Antibody mutations against a Cro/Cl family regulator

An aspartate on a helix of the target, a Cro/Cl family transcriptional regulator, sets a negative charge between a proline and an isoleucine. The binder that faces it is an antibody Fv. All structures and changes in binding described here come from calculation, not experiment.

Target sequence: MDLRTYLDAERGRLVKLAAAIGAHASDLSAWANKKRPVPIPFGWPIERETDGQVRRVDLFSADVIPDIWPELAQRKETA

Starting binder: VH: QVQLPESGPRLVKPSETLSLTCSVSGEFSIYSHDSFTWIRQHPGKGLEWIGNIYSTGSTYYSPSLKTRLTISIDTSKNQFYLRLNSATAADTAVYYCARLVIRFYGTSYSYSYMSVWGQGTTVTVSS VL: DIVMTQSPLSLPVTPGEPASISCRSSQSLLLSNGKNYLDWYLQKPGQSPQLLIYLASNRASGVPDRFSGSGSGTYFTLKISRVEAEDVGVYYCMQRVGNIRTFGQGTKVEIK

Predicted structure:
């Protein structure tokens, strides 16, 4: 699910997730509102601390995923 | 332009550990992806990829070298390292370090590639 | 491992004429995002390698427009529209799909 949807699903998630990943709550809110891109170092921590509900593929475009996280890249079937 | 000088002993005895350091200069950004790479080139031969370390800390090794190979990074010194255990004459080569930088901007994910290579350092493994 | 095969391995050229180098991979380099993870490098005599083309067809910064890359999947081509003397050296393709990188054997371009 996208980050904003996750944060809005339960009260207090913004503060809890920000603390868990070592980010300011104001920065996490700006990322969720797409005011600024998610910094690369926070990609895995967000996925991990949301128990996979917010995935790196939900946070970053498909154009950058294969270079940052080759393990998430998928070959196109029968090009 | 960012320089990547390689340093370390140029003569290594067989069975000893080949150790190299790559010094990184220039800026780091939390909106860029840095891949630090070791490549070697045997005399009169082509390029051989050794391994990568990413700014995330993840490492990946050539299968042929994996059992002898360690790549690491010390971000406090802006250095990344190559250690190749149990050296043989077959490890004689020019060793390059390289930095691949992917940067992206705004929510549109516009990005650019930058590739910077060191000048290379010759390592001889001689009995 | 993905095996990268270049052709030709040696390419004598006449300045002012076009040149073409091919690179074939043992597996597709096309990912689900529609991009081919194939780069081209040039190593000029006595120099470190330099990036020419990334993602099959994008020229790196400062690379002249006489260089172009094309292809998809398992077959890729580097073209030089009009060879200049400074273009001599060894050209390498490299795949970067997944965790492992593989270079082709190299194509030596020299003035005949």
């Amino acid at each position: 699910m996208d980050l904003r949807t996750y944060l809005d699903a339960e009260r207090g998630r913004l503060v809890k997730l920000a603390a868990a990943i070592g980010a300011h709550a104001s920065d996490l809110s700006a990322w969720a509102n797409k005011k600024r891109p998610v910094p690369i170092p926070f990609g895995w921590p967000i996925e991990r601390e949301t128990d996979g509900q917010v995935r790196r593929v939900d946070l970053f475009s498909a154009d950058v995923i294969p270079d940052i996280w080759p393990e998430l890249a998928q070959r196109k079937e029968t090009a | 332009q960012v320089q990547l000088p390689e340093s370390g002993p140029r003569l290594v005895k067989p069975s000893e550990t080949l150790s190299l350091t790559c010094s990184v200069s220039g800026e780091f950004s939390i909106y860029s992806h840095d891949s630090f790479t070791w490549i070697r080139q045997h005399p009169g031969k082509g390029l051989e990829w050794i391994g990568n370390i990413y700014s995330t800390g993840s490492t990946y090794y050539s299968p042929s070298l994996k059992t002898r190979l360690t790549i690491s990074i010390d971000t406090s010194k802006n250095q990344f390292y190559l250690r190749l255990n149990s050296a043989t004459a077959a490890d004689t080569a020019v060793y390059y370090c390289a930095r691949l930088v992917i940067r992206f901007y705004g929510t549109s994910y516009s990005y650019s590639y930058m590739s910077v290579w060191g000048q290379g350092t010759t390592v001889t493994v001689s009995s | 491992d993905i095996v990268m095969t270049q052709s030709p391995l040696s390419l004598p050229v006449t300045p002012g004429e076009p040149a073409s180098i091919s690179c074939r991979s043992s597996q597709s380099l096309l990912l689900s995002n529609g991009k081919n993870y194939l780069d081209w490098y040039l190593q000029k005599p006595g120099q470190s390698p330099q990036l020419l083309i990334y993602l099959a067809s994008n020229r790196a910064s400062g690379v002249p427009d006489r260089f172009s890359g094309s292809g998809s999947g398992t077959y890729f081509t580097l073209k030089i529209s009009r060879v200049e003397a400074e273009d001599v050296g060894v050209y390498y393709c490299m795949q970067r799909v997944g965790n492992i990188r593989t270079f082709g054997q190299g194509t030596k371009v020299e003035i005949k």

Numbering runs sequentially along each chain. Binder residues are marked heavy-chain or light-chain, and unmarked residues belong to the target. That aspartate is D67, and the site around it spans K34 to P41 and D58 to E77. Each trial mutates the parent, meaning the best design so far.

Trial 1. What follows from light-chain S to V at position 28, in CDR-L1? Result: Predicted affinity is about the same, and the parent stays. Serine and valine both hydrogen-bond to R75 through their backbone, which probably makes the swap easy to tolerate.

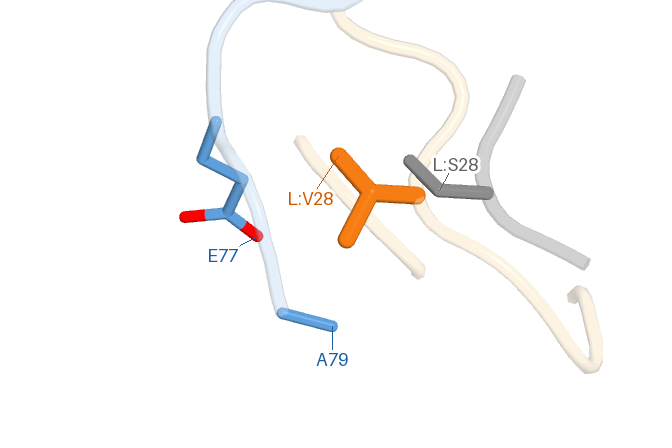
Light-chain S to V at position 28 near E77 and A79, with the old side chain gray, the new one orange and target residues blue. Each close-up shows one of several predicted models, with close polar atoms joined by dashes; the text counts only contacts that most of the models share.

Trial 2. How does the binder respond to heavy-chain H to Y at position 33, F to V at 104 and Y to K at 111, plus light-chain L to Q at 31? Result: Computed binding goes down sharply, and none is kept. In the parent, heavy-chain H33 meets D67 and I68, heavy-chain F104 lies against I40 and F60, heavy-chain Y111 covers V64, and light-chain L31 touches P66, Q74 and R75. Smaller or more polar replacements may spoil that nonpolar packing, but the variant cannot be placed reliably and no single mutation can be blamed.

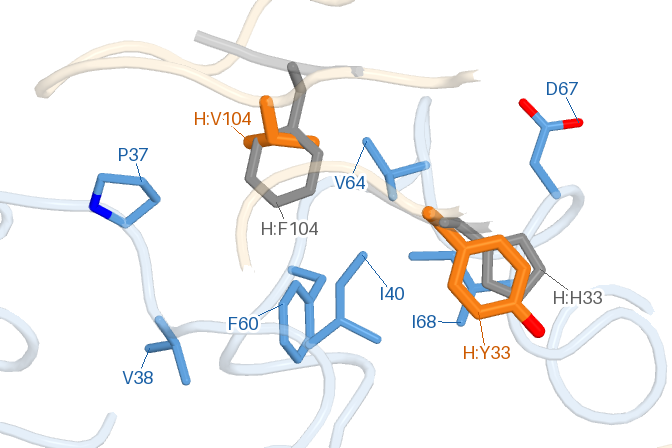
Heavy-chain H to Y at position 33 and F to V at 104, with I40, F60, D67 and I68.

Trial 3. What about heavy-chain T to I at position 107, with light-chain S to G at 28, Y to S at 37 and R to S at 96? Result: The calculation strongly disfavors the set, which is dropped. The original residues contact K34, R75, P66 and D67, respectively. Serine cannot reproduce the salt bridge from light-chain R96 to D67, a plausible cost, though the mutations are not separated and the new pose is uncertain.

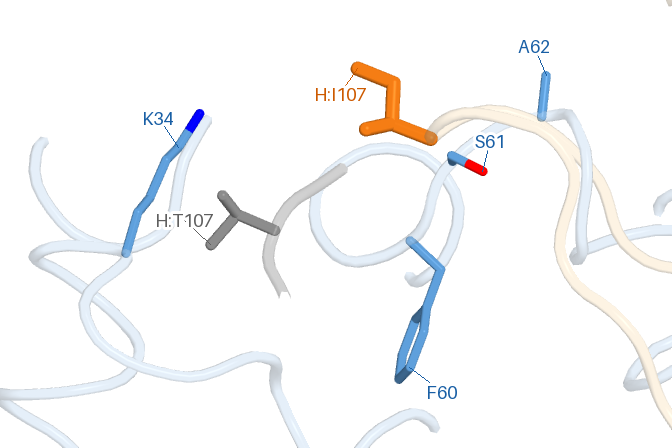
Heavy-chain T to I at position 107, overlaid on the earlier pose near K34, F60 and S61.

Trial 4. What does light-chain L to G at position 30, in CDR-L1, do? Result: The modelled interaction holds roughly steady, so the parent remains. Glycine gives up leucine's packing against K76 but keeps the backbone hydrogen bond to it, while light-chain S28 loses its bond to R75. The leucine side chain seems to add little.

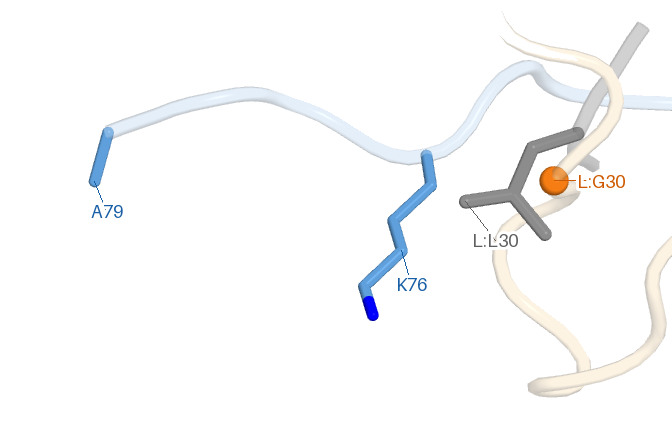
Light-chain L to G at position 30, beside K76 and A79.

Trial 5. How does heavy-chain H to D at position 33, in CDR-H1, fare? Result: Predicted affinity falls, and the mutation is discarded. Histidine hydrogen-bonds to the D67 backbone and rests on I68. Aspartate normally cannot donate such a bond and may be repelled by D67, although no dependable pose confirms this.

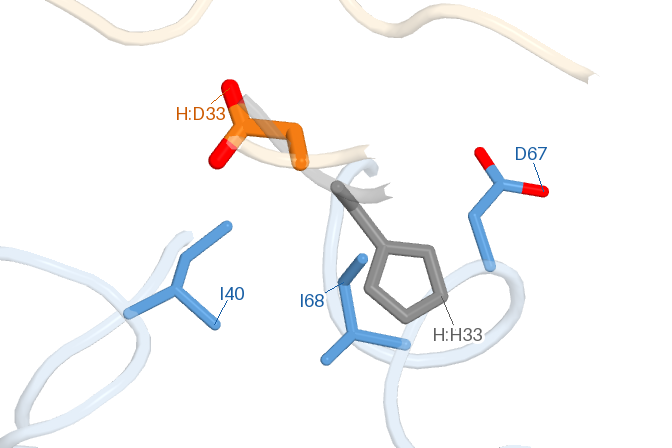
Heavy-chain H to D at position 33, with I40, D67 and I68.

Trial 6. And heavy-chain S to G at position 32, next door? Result: Computed binding hardly moves, and the parent stands. Both residues only graze I40. Heavy-chain I30 loses its contact with P41 and heavy-chain Y31 its hydrogen bond to the P37 backbone, apparently at little cost.

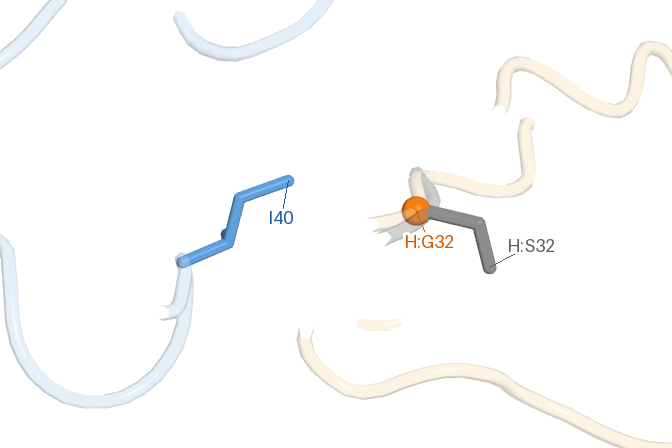
Heavy-chain S to G at position 32, near I40.

Trial 7. What comes of heavy-chain S to T at position 112, in CDR-H3? Result: The calculation shows no real preference, and serine stays. Neither residue keeps in contact with the target, so the added methyl group presumably has nothing to gain there.

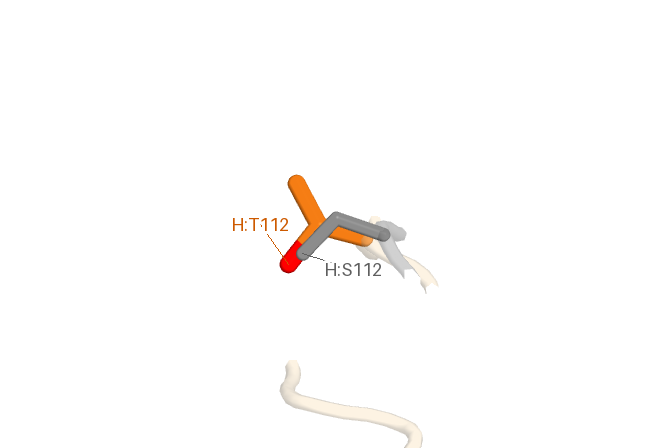
Heavy-chain S to T at position 112, with no target residue close enough to draw.

Trial 8. What happens with heavy-chain Y to H at position 54 and F to M at 104, plus light-chain Y to W at 37 and R to H at 96? Result: The modelled interaction gets much weaker, and the set is rejected. Heavy-chain Y54 only brushes D67, but the other mutations replace the rings against I40, F60 and P66 and the arginine paired with D67. Histidine, shorter and mostly neutral, is probably a poor substitute in that salt bridge. Without a trustworthy pose or single mutants, the cause stays open.

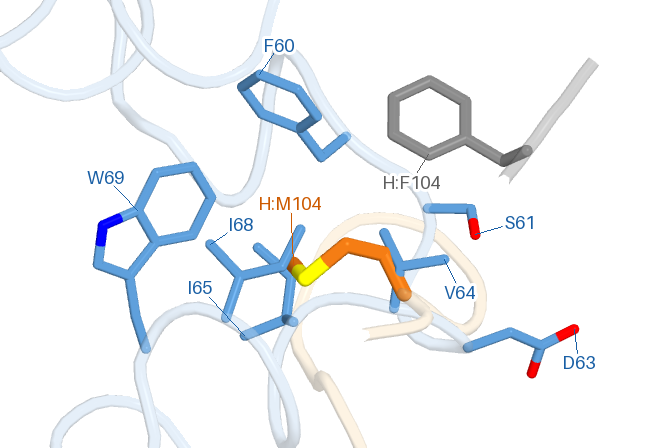
Heavy-chain F to M at position 104, overlaid on the earlier pose near F60, V64 and I68.

Trial 9. What is the effect of heavy-chain Y to L at position 31, in CDR-H1? Result: It is expected to hurt binding and is not kept. Tyrosine lies against P37 and P39 and hydrogen-bonds to the P37 backbone. The leucine variant has no settled pose. Since trial 6 loses that bond harmlessly, the likelier cost is the flat aromatic face, which suits proline rings.

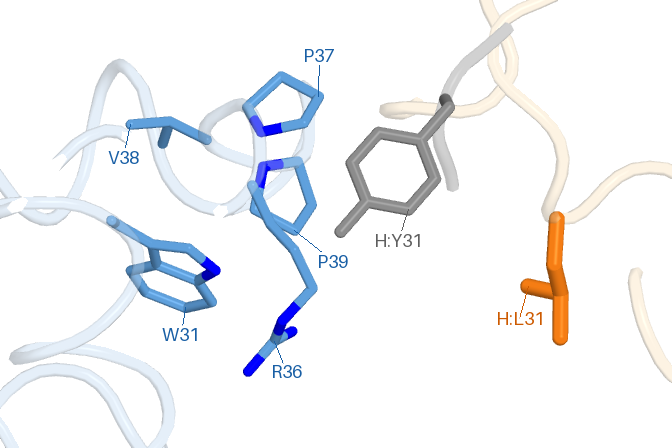
Heavy-chain Y to L at position 31, overlaid on the earlier pose near P37, V38 and P39.

Trial 10. What does light-chain S to D at position 32, in CDR-L1, bring? Result: Predicted affinity rises greatly, and this becomes the parent. Aspartate keeps the packing and backbone hydrogen bond with Q74, losing serine's side-chain bond. Its charge may suit nearby R75 and K76, though no salt bridge appears. Elsewhere, heavy-chain Y54 gains contact with P70, heavy-chain I102 with V64, and heavy-chain Y109 bonds to the D58 backbone, while heavy-chain Y31 loses its bond to P37. The whole binder may be seated better.

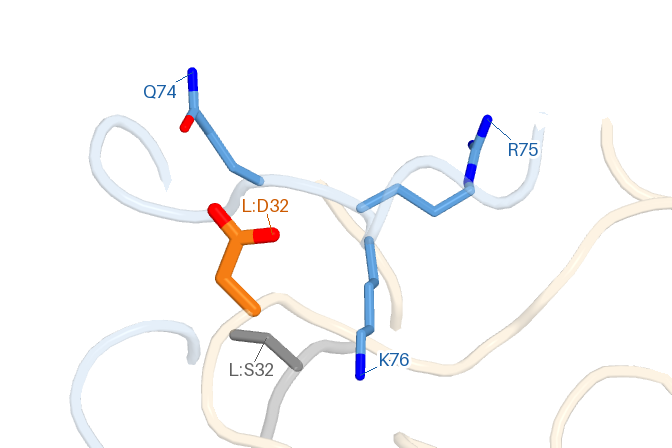
Light-chain S to D at position 32, with Q74, R75 and K76.

Trial 11. How does heavy-chain H to A at position 33 compare? Result: Computed binding goes down, so histidine stays. Alanine still touches I68 but cannot bond to the D67 backbone. The new parent's heavy-chain contacts from I102 to V64 and Y109 to D58 also go, despite gains from heavy-chain Y60 to P70 and E71. Together with trial 5, this suggests that the position needs histidine's hydrogen bond.

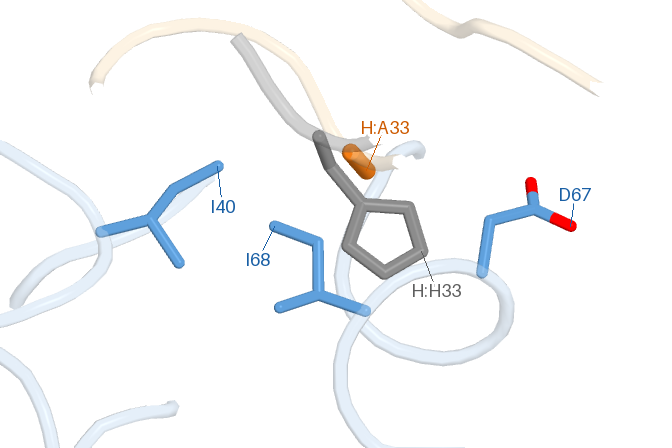
Heavy-chain H to A at position 33, with I40, D67 and I68.

Trial 12. What about heavy-chain S to R at position 32 and S to I at 58, with light-chain S to K at 28 and G to P at 98? Result: The calculation favors the set, and all four carry forward. The arginine still only skims I40, and the lysine keeps the backbone bond to R75. The isoleucine now brushes E71, and the proline lightly touches R75 as well as A73. Heavy-chain Y60 gains packing on P70, heavy-chain S108 a bond to the V38 backbone, and light-chain L55 contact with D63. The benefit may be indirect and cannot be assigned to one mutation.

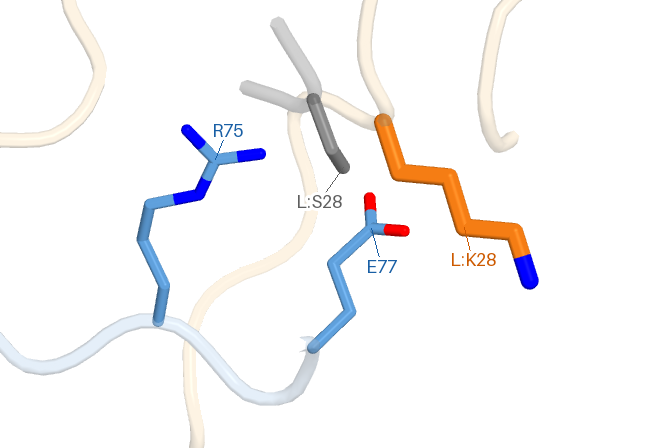
Light-chain S to K at position 28, near R75 and E77.

Trial 13. What follows from heavy-chain F to Y at position 36, in CDR-H1? Result: The modelled interaction gets stronger, giving a new parent. Neither ring has a lasting target contact, so direct contacts do not explain the gain. The hydroxyl may adjust neighboring loops: heavy-chain S108 now packs against P37 and light-chain P98 against R75, while light-chain K35 loses packing with D63.

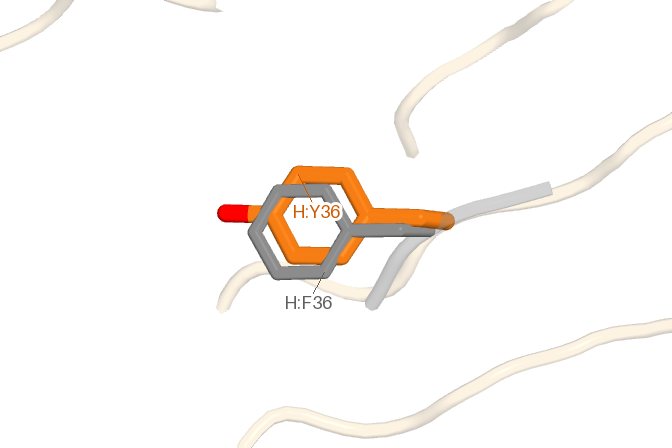
Heavy-chain F to Y at position 36, with no target residue within drawing range.

Trial 14. How does light-chain N to D at position 99, in CDR-L3, fare? Result: Predicted affinity falls, and asparagine stays. Its light contact with P70 and A73 disappears, as do the heavy-chain backbone bond from I30 to I40 and the bond from heavy-chain H33 to D67. Heavy-chain Y113 picks up D67, evidently without compensating. Added negative charge near D67 and E71 may shift the binder.

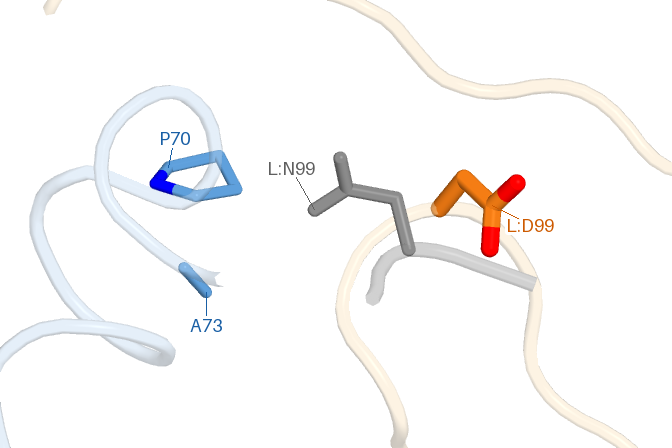
Light-chain N to D at position 99, near P70 and A73.

Trial 15. What does heavy-chain S to D at position 108, in CDR-H3, do? Result: The mutation is expected to hurt binding and is left out. Serine fits against P37 and F60 and hydrogen-bonds to the backbones of V38 and S61. Aspartate holds none of these contacts, and heavy-chain F104 loses P37. This snug, partly nonpolar spot probably cannot accommodate a carboxylate.

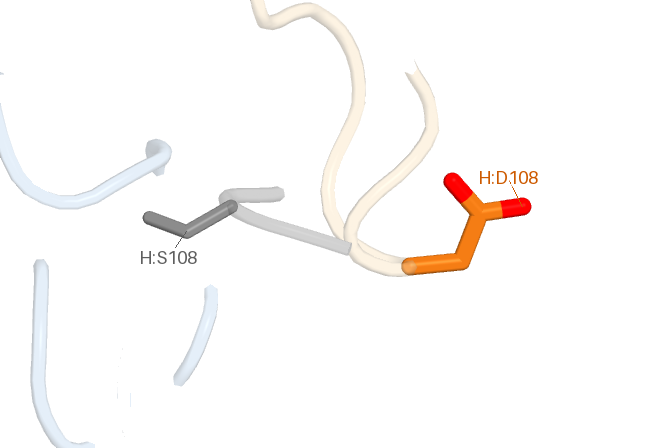
Heavy-chain S to D at position 108, with the old binder overlaid on the new pose and no target residue close enough to draw.

The best design comes from trial 13 and combines the mutations of trials 10, 12 and 13. Its predicted binding is far stronger than the starting binder's, and its interface is modelled with confidence.

Final binder: VH: QVQLPESGPRLVKPSETLSLTCSVSGEFSIYRHDSYTWIRQHPGKGLEWIGNIYSTGITYYSPSLKTRLTISIDTSKNQFYLRLNSATAADTAVYYCARLVIRFYGTSYSYSYMSVWGQGTTVTVSS VL: DIVMTQSPLSLPVTPGEPASISCRSSQKLLLDNGKNYLDWYLQKPGQSPQLLIYLASNRASGVPDRFSGSGSGTYFTLKISRVEAEDVGVYYCMQRVPNIRTFGQGTKVEIK

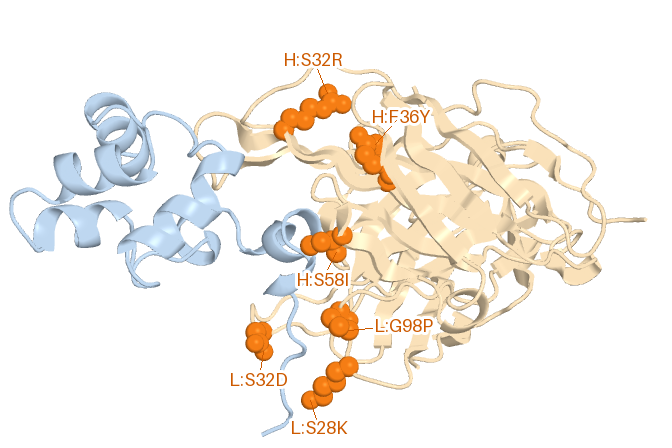
The final complex, with the target pale blue, the binder pale orange and side chains that differ from the start as orange spheres.

The predictions favor an aromatic ring at heavy-chain 31 against P37 and P39, histidine at heavy-chain 33 for the D67 backbone, and a small, neutral serine at heavy-chain 108. They favor aspartate at light-chain 32, beside Q74, R75 and K76, and tyrosine at heavy-chain 36, away from the target. Heavy-chain F104 on the nonpolar patch of I40, F60, V64 and I68, and light-chain R96 paired with D67, also look worth keeping, though both are tested only in combinations. Light-chain 28 and 30 bond through their backbone and appear tolerant of other side chains. The calculations argue against aspartate at heavy-chain 33 or 108 or light-chain 99, and against replacing several well-packed residues at once.